Interviewer: What surface does this antibody Fv cover?

Designer: A patch of strands and loops on a lipid/polyisoprenoid-binding YceI-like domain-containing protein from a Gammaproteobacteria bacterium. The structures and binding outcomes are all predictions, with no affinity measurements behind them.

Interviewer: The target sequence is MKNIDGIYKVDMLGPFGWEHFSPAFIHDGEYRSASAEHFTHGTYAAEDHGFQMEGNLTQHADHRLLFGRKDIKELPIKFIGRIDDDVIDGEARVTDGSRHSLRFRLNRLPSLN

The starting Fv is VH: QVQLVQSGAEVKKPGSSVKVSCKASGGSFSDYATSWVRQAPGQGLEWMGWIWPSIDKTHYAQKFQGRVTITADESTSTAYMELSSLRSEDTAVYYCARVDKGFSYWGQGTLVTVSS VL: DIQMTQSPSSLSASVGDRVTITCRASQGTSNKFNWYQQKPGKAPKLLIYDASKLQSGVPSRFSGSGSGTDFTLTISSLQPEDFATYYCQQLSGGTATFGQGTKVEIK

A model of the two together, with the target as the first chain:
């Protein structure tokens, strides 16, 4: 099984194209990401070329709404993607019963394994 | 390759409504927002709003709030823009556009003429 | 409300000239700033995205620069096919705003 531990650049598909979201840290079964407005903590599984992460996105400042959800400060999310070398590409889904989803890309930073 | 094909030109009377369609081909319709932009004769570009099916959301320019309705049919990969209470100043070419890195793909435009 | 002001509103230039078009936003909150070319009877064409990145298929004589509220489109050596109207655009807060346009005429 390929070790995917490292620091990743997170891109999300927005209404006006791909946007840089925040760095993410993948280490020993845990996924962590933080920005000025949000943080995410979750657990991930990687198997062959499959990637899955389940966690919570928390808004800690009123600045930018993820998934266009204004009235929610904490949102359960799931990433489902494919691992291709240093890139993980897939779908970020809200798991609160809605069918809201966004495309994501995690690009591994070359100097931080 | 992404292509956007719009419905044909229309002539409308003041006070009526118009609904312009924009059919996308080339995949990924629901993941991308579709924007509507109009251009009156001899005038500049004016953004009207967008629809983004993957999160079931629309957003309208303040100038058009209350008169414009943007919808999508994911099964046919088609976005629609409806403008109500038409006036002569609504005479324009109406474009749909899909955003990738900017407004990268544009429909051919639909001329809407409002005449009394 | 963001206002976009392009300068000049029109210009005439000769083939080979360096052409500069400027655009000023009333607020510097945008992370995305684009430039478009439009020829008569045609849909606009994206030239520059994210202030300085050249769209695929666009000639290298087109370049963009700027940050904050002030942005510039440059055509380093004007060609006959560059006769068109040019628009800047800011993408901010889920909205898009175009400048009023600059018409470039070739003498």
């Amino acid at each position: 099984m390929k070790n995917i531990d490292g620091i990743y650049k997170v891109d999300m598909l927005g209404p006006f194209g791909w946007e840089h979201f925040s760095p993410a840290f993948i280490h020993d079964g845990e996924y962590r990401s933080a920005s000025a407005e949000h943080f995410t903590h979750g657990t991930y599984a990687a198997e062959d070329h499959g990637f899955q992460m389940e966690g919570n996105l928390t808004q800690h400042a009123d600045h930018r709404l993820l998934f266009g959800r204004k009235d929610i400060k904490e949102l359960p999310i799931k990433f489902i993607g494919r691992i291709d070398d240093d890139v993980i590409d897939g779908e970020a889904r809200v798991t609160d019963g809605s069918r809201h989803s966004l495309r994501f890309r995690l690009n591994r930073l070359p100097s931080l394994n | 390759q992404v292509q956007l094909v719009q419905s044909g030109a229309e002539v409308k009377k003041p006070g009526s409504s118009v609904k312009v369609s924009c059919k996308a081909s080339g995949g990924s319709f629901s993941d991308y927002a579709t924007s509507w932009v109009r251009q009156a004769p001899g005038q500049g570009l004016e953004w009207m709003g967008w629809i983004w099916p993957s999160i079931d959301k629309t957003h309208y320019a303040q100038k058009f709030q209350g008169r414009v309705t943007i919808t999508a049919d994911e099964s046919t990969s088609t976005a629609y823009m409806e403008l109500s209470s038409l006036r002569s100043e609504d005479t324009a070419v109406y474009y749909c556009a899909r955003v990738d890195k900017g407004f990268s793909y544009w429909g051919q435009g639909t001329l809407v003429t409002v005449s009394s | 409300d963001i206002q976009m002001t392009q300068s000049p509103s029109s210009l005439s230039a000769s083939v080979g000239d360096r052409v500069t078009i400027t655009c000023r936003a009333s607020q510097g909150t945008s992370n995305k700033f684009n430039w478009y070319q439009q020829k008569p009877g045609k849909a606009p064409k994206l030239l520059i995205y994210d202030a300085s990145k050249l769209q695929s298929g666009v000639p290298s004589r087109f370049s963009g620069s700027g940050s904050g509220t002030d942005f510039t489109l440059t055509i380093s050596s004007l060609q006959p096919e560059d006769f068109a109207t040019y628009y800047c655009q800011q993408l901010s807060g889920g909205t898009a705003t175009f400048g009023q346009g600059t018409k470039v005429e070739i003498k």

How do they meet?

Designer: Numbering runs sequentially along each chain; antibody residues are marked heavy or light, and all others belong to the target. Heavy W50, V99 and F103 and light L91 and A96 surround the target's loop residue F16. Heavy CDR2 extends from P15 toward F67, S101 and L102.

Interviewer: What does heavy K57E, in CDR2, do?

Designer: The modelled interaction gets stronger, and this variant becomes the baseline. Lysine only grazes G68, and glutamate grazes L65 and G68. The charge reversal may suit the surroundings, but such faint contacts don't explain the gain.

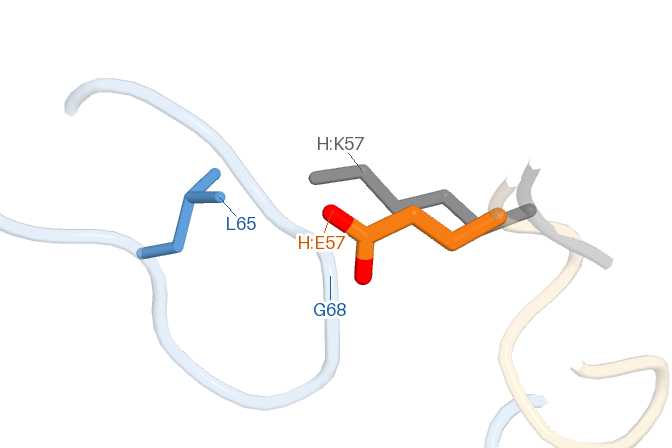
Heavy K57E beside L65 and G68, with the old side chain gray, the new one orange and target residues blue. Throughout, dashed lines are the polar contacts of just the one model drawn; the discussion ignores those that don't recur across predictions.

Interviewer: And heavy Y32N in CDR1 with heavy I55L in CDR2?

Designer: The predicted effect is negative, so the baseline stays. The tyrosine rests on L13 and the isoleucine on F67 and L102, whereas the variant cannot be placed reliably. Either mutation could disturb that hydrophobic packing.

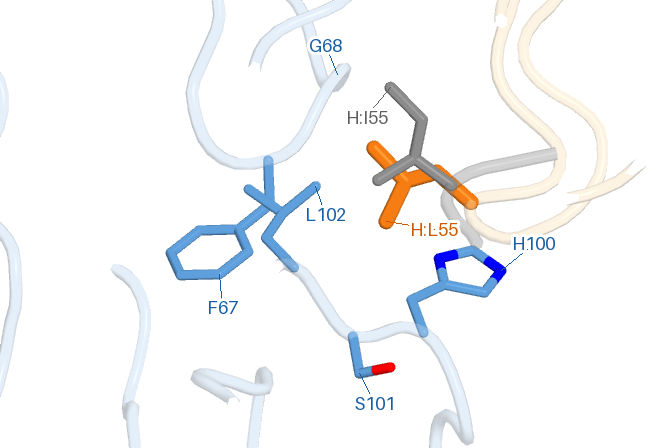
Heavy I55L with F67, G68 and H100 through L102.

Interviewer: What about heavy W52L, also in CDR2?

Designer: It strengthens the modelled interaction and is carried forward. Tryptophan covers L13, G14, P15 and L102; leucine keeps only G14 and P15, while heavy E57 now settles against G68. A less bulky side chain may let the loop sit more comfortably.

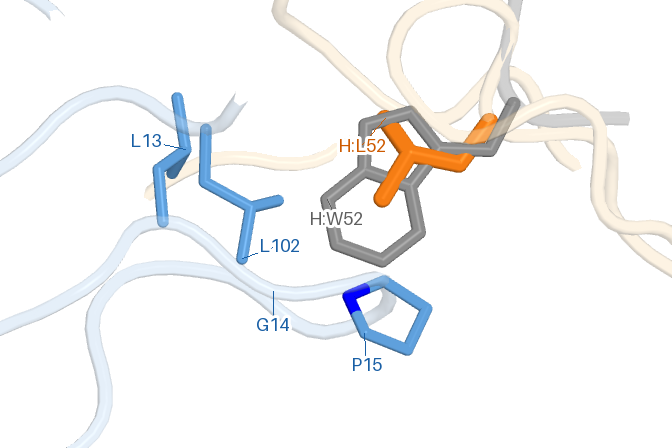
Heavy W52L with L13, G14, P15 and L102.

Interviewer: How does heavy I55V fare?

Designer: The predicted effect is neutral, so isoleucine stays. Valine loses G68 but keeps F67 and L102, and light K32 gains packing against F16. The shorter branched side chain apparently suffices for this greasy patch.

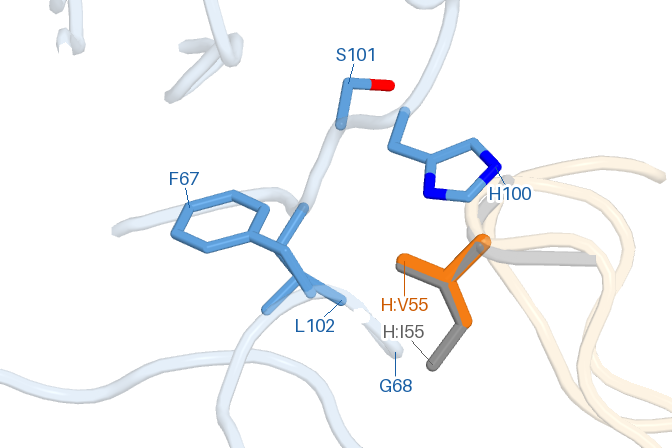
Heavy I55V with F67, G68 and H100 through L102.

Interviewer: Suppose heavy S54I in CDR2 comes with heavy F103Y in CDR3?

Designer: The modelled interaction gets much weaker, and neither is kept. In the baseline, serine hydrogen-bonds to the S101 backbone through both its own backbone and its hydroxyl, while phenylalanine lies against F16. Isoleucine has no hydroxyl, and tyrosine adds one at a nonpolar contact. Both could hurt, but the variant has no trustworthy pose to inspect.

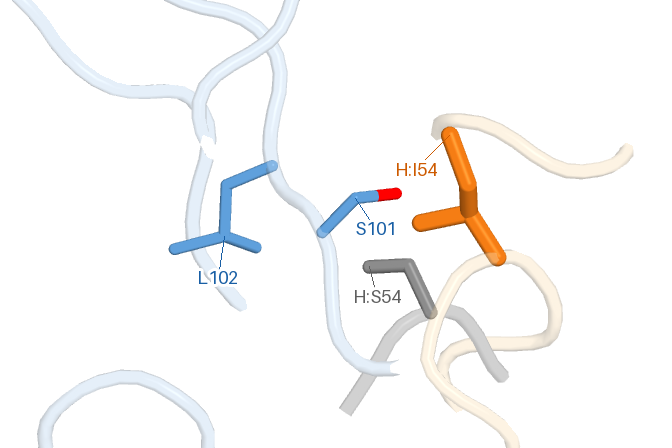
Heavy S54I beside S101 and L102.

Interviewer: What happens with heavy L52V?

Designer: The predicted effect is strongly negative, so leucine remains. Its packing on G14 and P15 gives way to an uncertain binding arrangement. Valine is shorter and branches nearer the backbone, so it may lack reach or distort the loop.

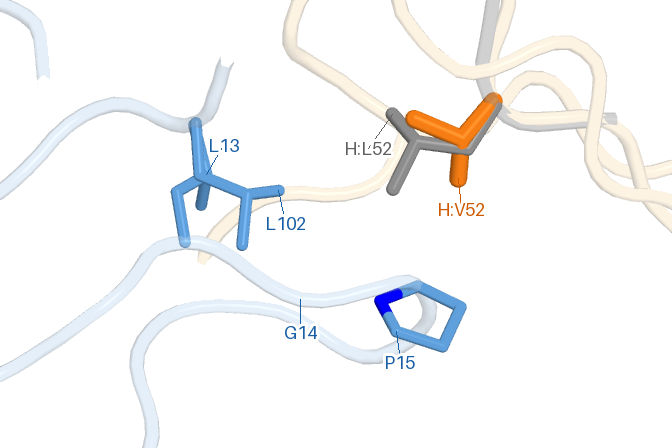
Heavy L52V laid onto the earlier design's pose, with L13, G14, P15 and L102.

Interviewer: And heavy D31S, in CDR1?

Designer: The modelled interaction gets stronger, giving a new baseline. Both residues lie against R103, but aspartate also sits near the negatively charged E91. Serine probably relieves that repulsion while preserving the contact.

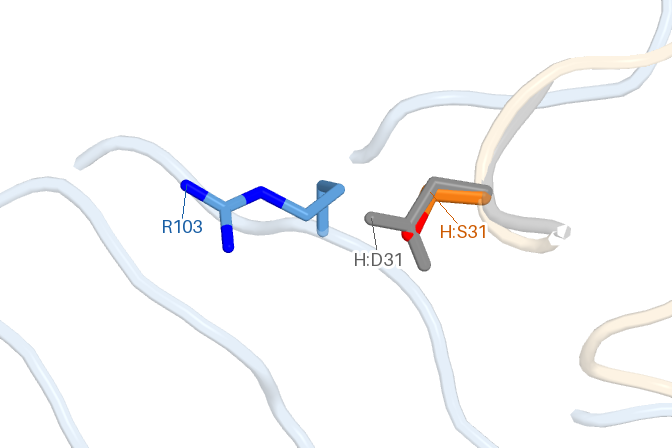
Heavy D31S beside R103.

Interviewer: Does heavy D100E, in CDR3, change anything?

Designer: The modelled interaction is about the same, and aspartate stays. Its backbone hydrogen bond to the W18 backbone is replaced by glancing contacts with L13, F16, G17 and W18. The charge is conserved, though the contacts don't show why losing the bond costs so little.

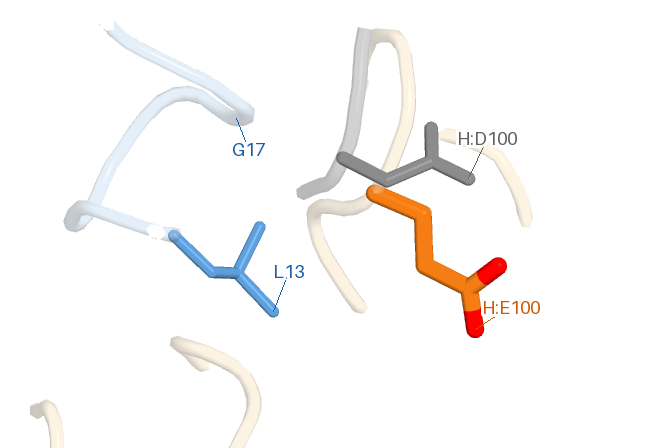
Heavy D100E with L13 and G17.

Interviewer: What about light K32R, in that chain's CDR1?

Designer: Its predicted effect is neutral, so it isn't adopted here. Lysine hydrogen-bonds to the W18 backbone, and arginine to the F16 backbone instead. That looks like an even trade between positively charged donors.

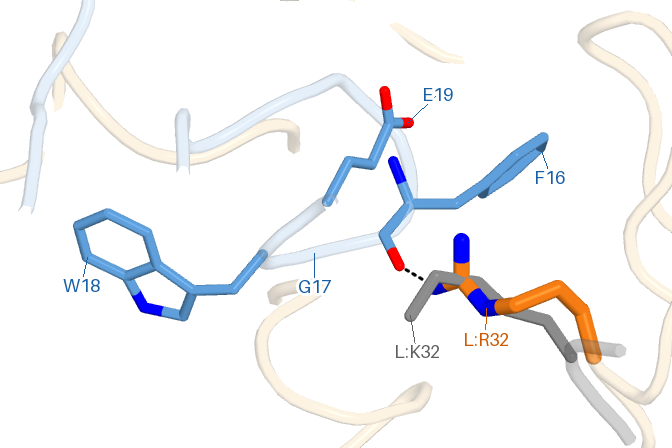
Light K32R with F16, G17, W18 and E19.

Interviewer: How does heavy S54D turn out?

Designer: The modelled interaction becomes far weaker, and serine is retained. The backbone-to-backbone bond with S101 survives, but the hydroxyl's bond disappears and a negative charge lands near E91. Aspartate's side chain cannot normally donate a hydrogen bond, so the lost donor and the repulsion may both matter.

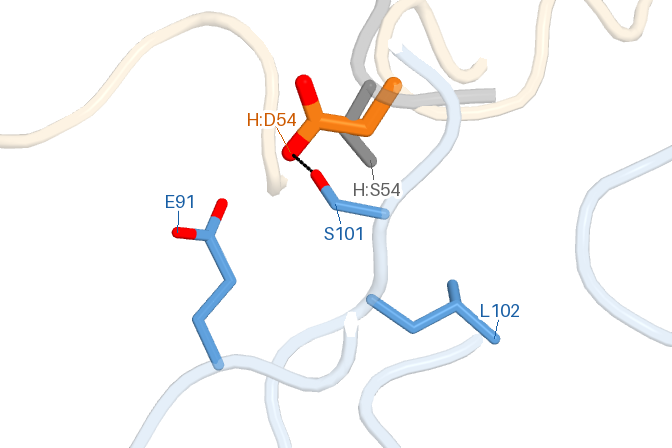
Heavy S54D with E91, S101 and L102.

Interviewer: And heavy L52F?

Designer: The modelled interaction holds steady, so the baseline does too. Leucine now packs only against P15, while phenylalanine also reaches G14 and L102. Covering more surface brings no predicted advantage here.

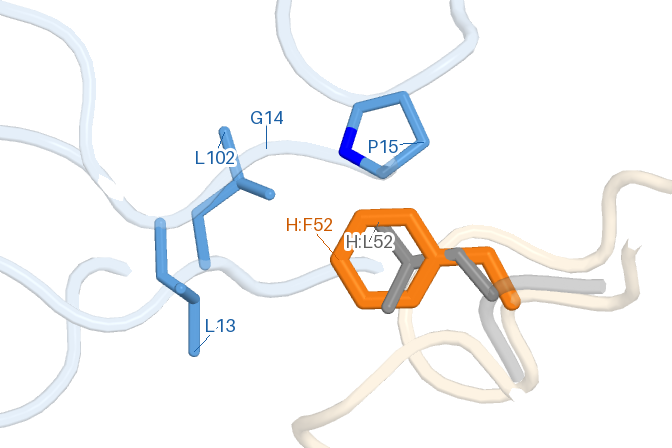
Heavy L52F with L13, G14, P15 and L102.

Interviewer: What comes of pairing heavy S54Q with heavy D100Y?

Designer: A large negative predicted effect, and both are dropped. Glutamine keeps the backbone pairing with S101, packs against it, and hydrogen-bonds to it and E91, but lacks serine's side-chain bond to the S101 backbone. Tyrosine loses the W18 backbone bond and merely brushes F16, G17 and W18. Heavy E57 also loses its packing on G68. Extra bulk may shift the loops, though neither mutation can be singled out.

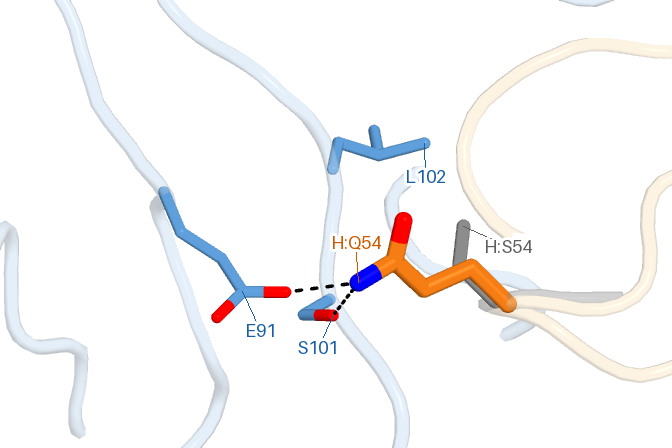
Heavy S54Q with E91, S101 and L102.

Interviewer: What does light T95F do in CDR3?

Designer: The predicted effect is neutral, and threonine stays. Both side chains only skim F16, so the aromatic ring seems poorly placed to add packing.

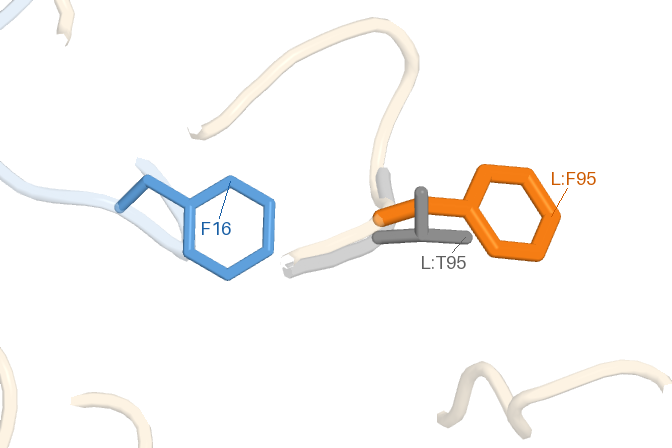
Light T95F beside F16.

Interviewer: And heavy L52F together with heavy F103Y?

Designer: The modelled interaction gets weaker, leaving the baseline unchanged. Heavy F52 again extends from P15 to G14 and L102, but heavy Y103 loses the F16 packing and finds no stable replacement. New contacts, heavy V99 against P15 and a hydrogen bond from heavy D100 to W18, don't compensate. Since heavy L52F alone is neutral, tyrosine is the likely cause, perhaps because its hydroxyl fits badly in a nonpolar pocket.

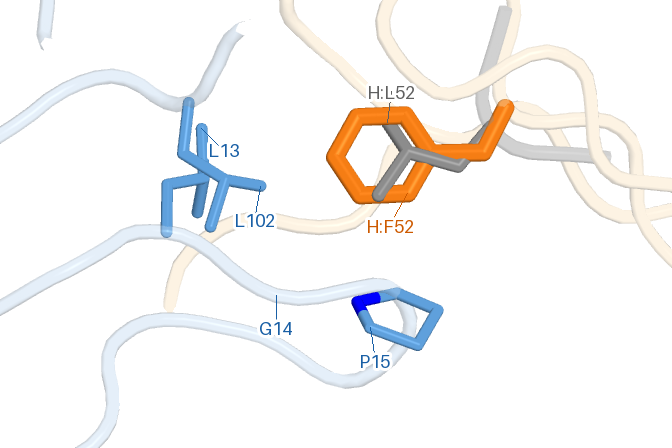
Heavy L52F beside L13, G14, P15 and L102.

Interviewer: How about heavy V99S, in CDR3, with light K32R?

Designer: The predicted effect is positive, and both join the baseline. Serine lies against F16 as valine does. Arginine again trades the W18 backbone bond for one to F16, and now also forms a salt bridge with E19. Framework residue heavy W47 gains contact with F16, while heavy L52 loses its packing on P15. Light K32R alone is neutral, so the gain appears to need serine, by itself or in combination. Its smaller size may let F16 settle differently.

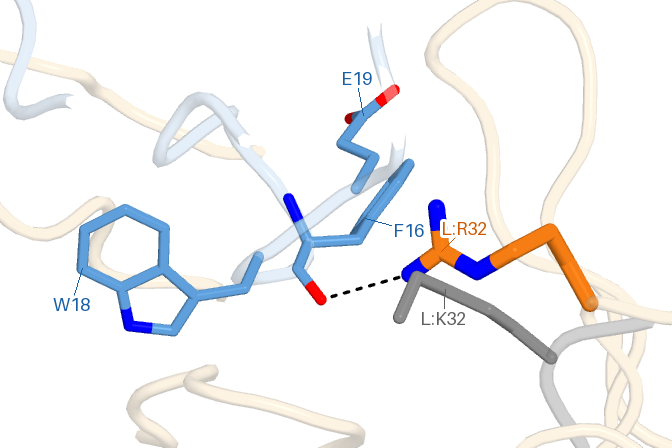
Light K32R with F16, W18 and E19.

Interviewer: Which design comes out best overall?

Designer: That one, carrying heavy D31S, W52L, K57E and V99S with light K32R. Its modelled interaction is far stronger than the starting design's, with moderate confidence in the predicted interface.

Its sequence is VH: QVQLVQSGAEVKKPGSSVKVSCKASGGSFSSYATSWVRQAPGQGLEWMGWILPSIDETHYAQKFQGRVTITADESTSTAYMELSSLRSEDTAVYYCARSDKGFSYWGQGTLVTVSS VL: DIQMTQSPSSLSASVGDRVTITCRASQGTSNRFNWYQQKPGKAPKLLIYDASKLQSGVPSRFSGSGSGTDFTLTISSLQPEDFATYYCQQLSGGTATFGQGTKVEIK

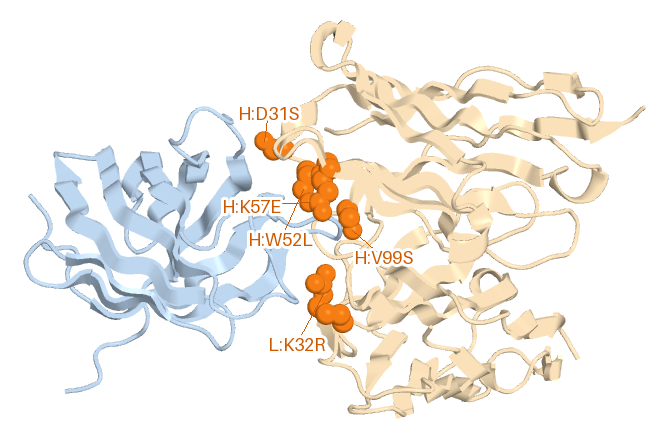
The final complex, with the target pale blue, the binder pale orange and side chains that differ from the start as orange spheres.

Interviewer: So what does this target want from a binder?

Designer: The predictions favor a largely hydrophobic pocket around F16, built from heavy W47, W50 and F103 and light L91 and A96, with the small heavy S99 alongside and light R32 reaching E19. Heavy Y32 covers L13, and a branched hydrophobic residue, isoleucine or valine, suits heavy 55 against F67 and L102. Heavy 54 does best as serine, whose small hydroxyl bonds to the S101 backbone. Heavy 52 favors leucine or phenylalanine over tryptophan and especially valine, and heavy 57 favors glutamate over lysine.

They argue against aspartate near E91, at heavy 31 or 54, and probably against tyrosine at heavy 103. Larger residues at heavy 54 also look risky, though isoleucine and glutamine appear there only alongside other mutations.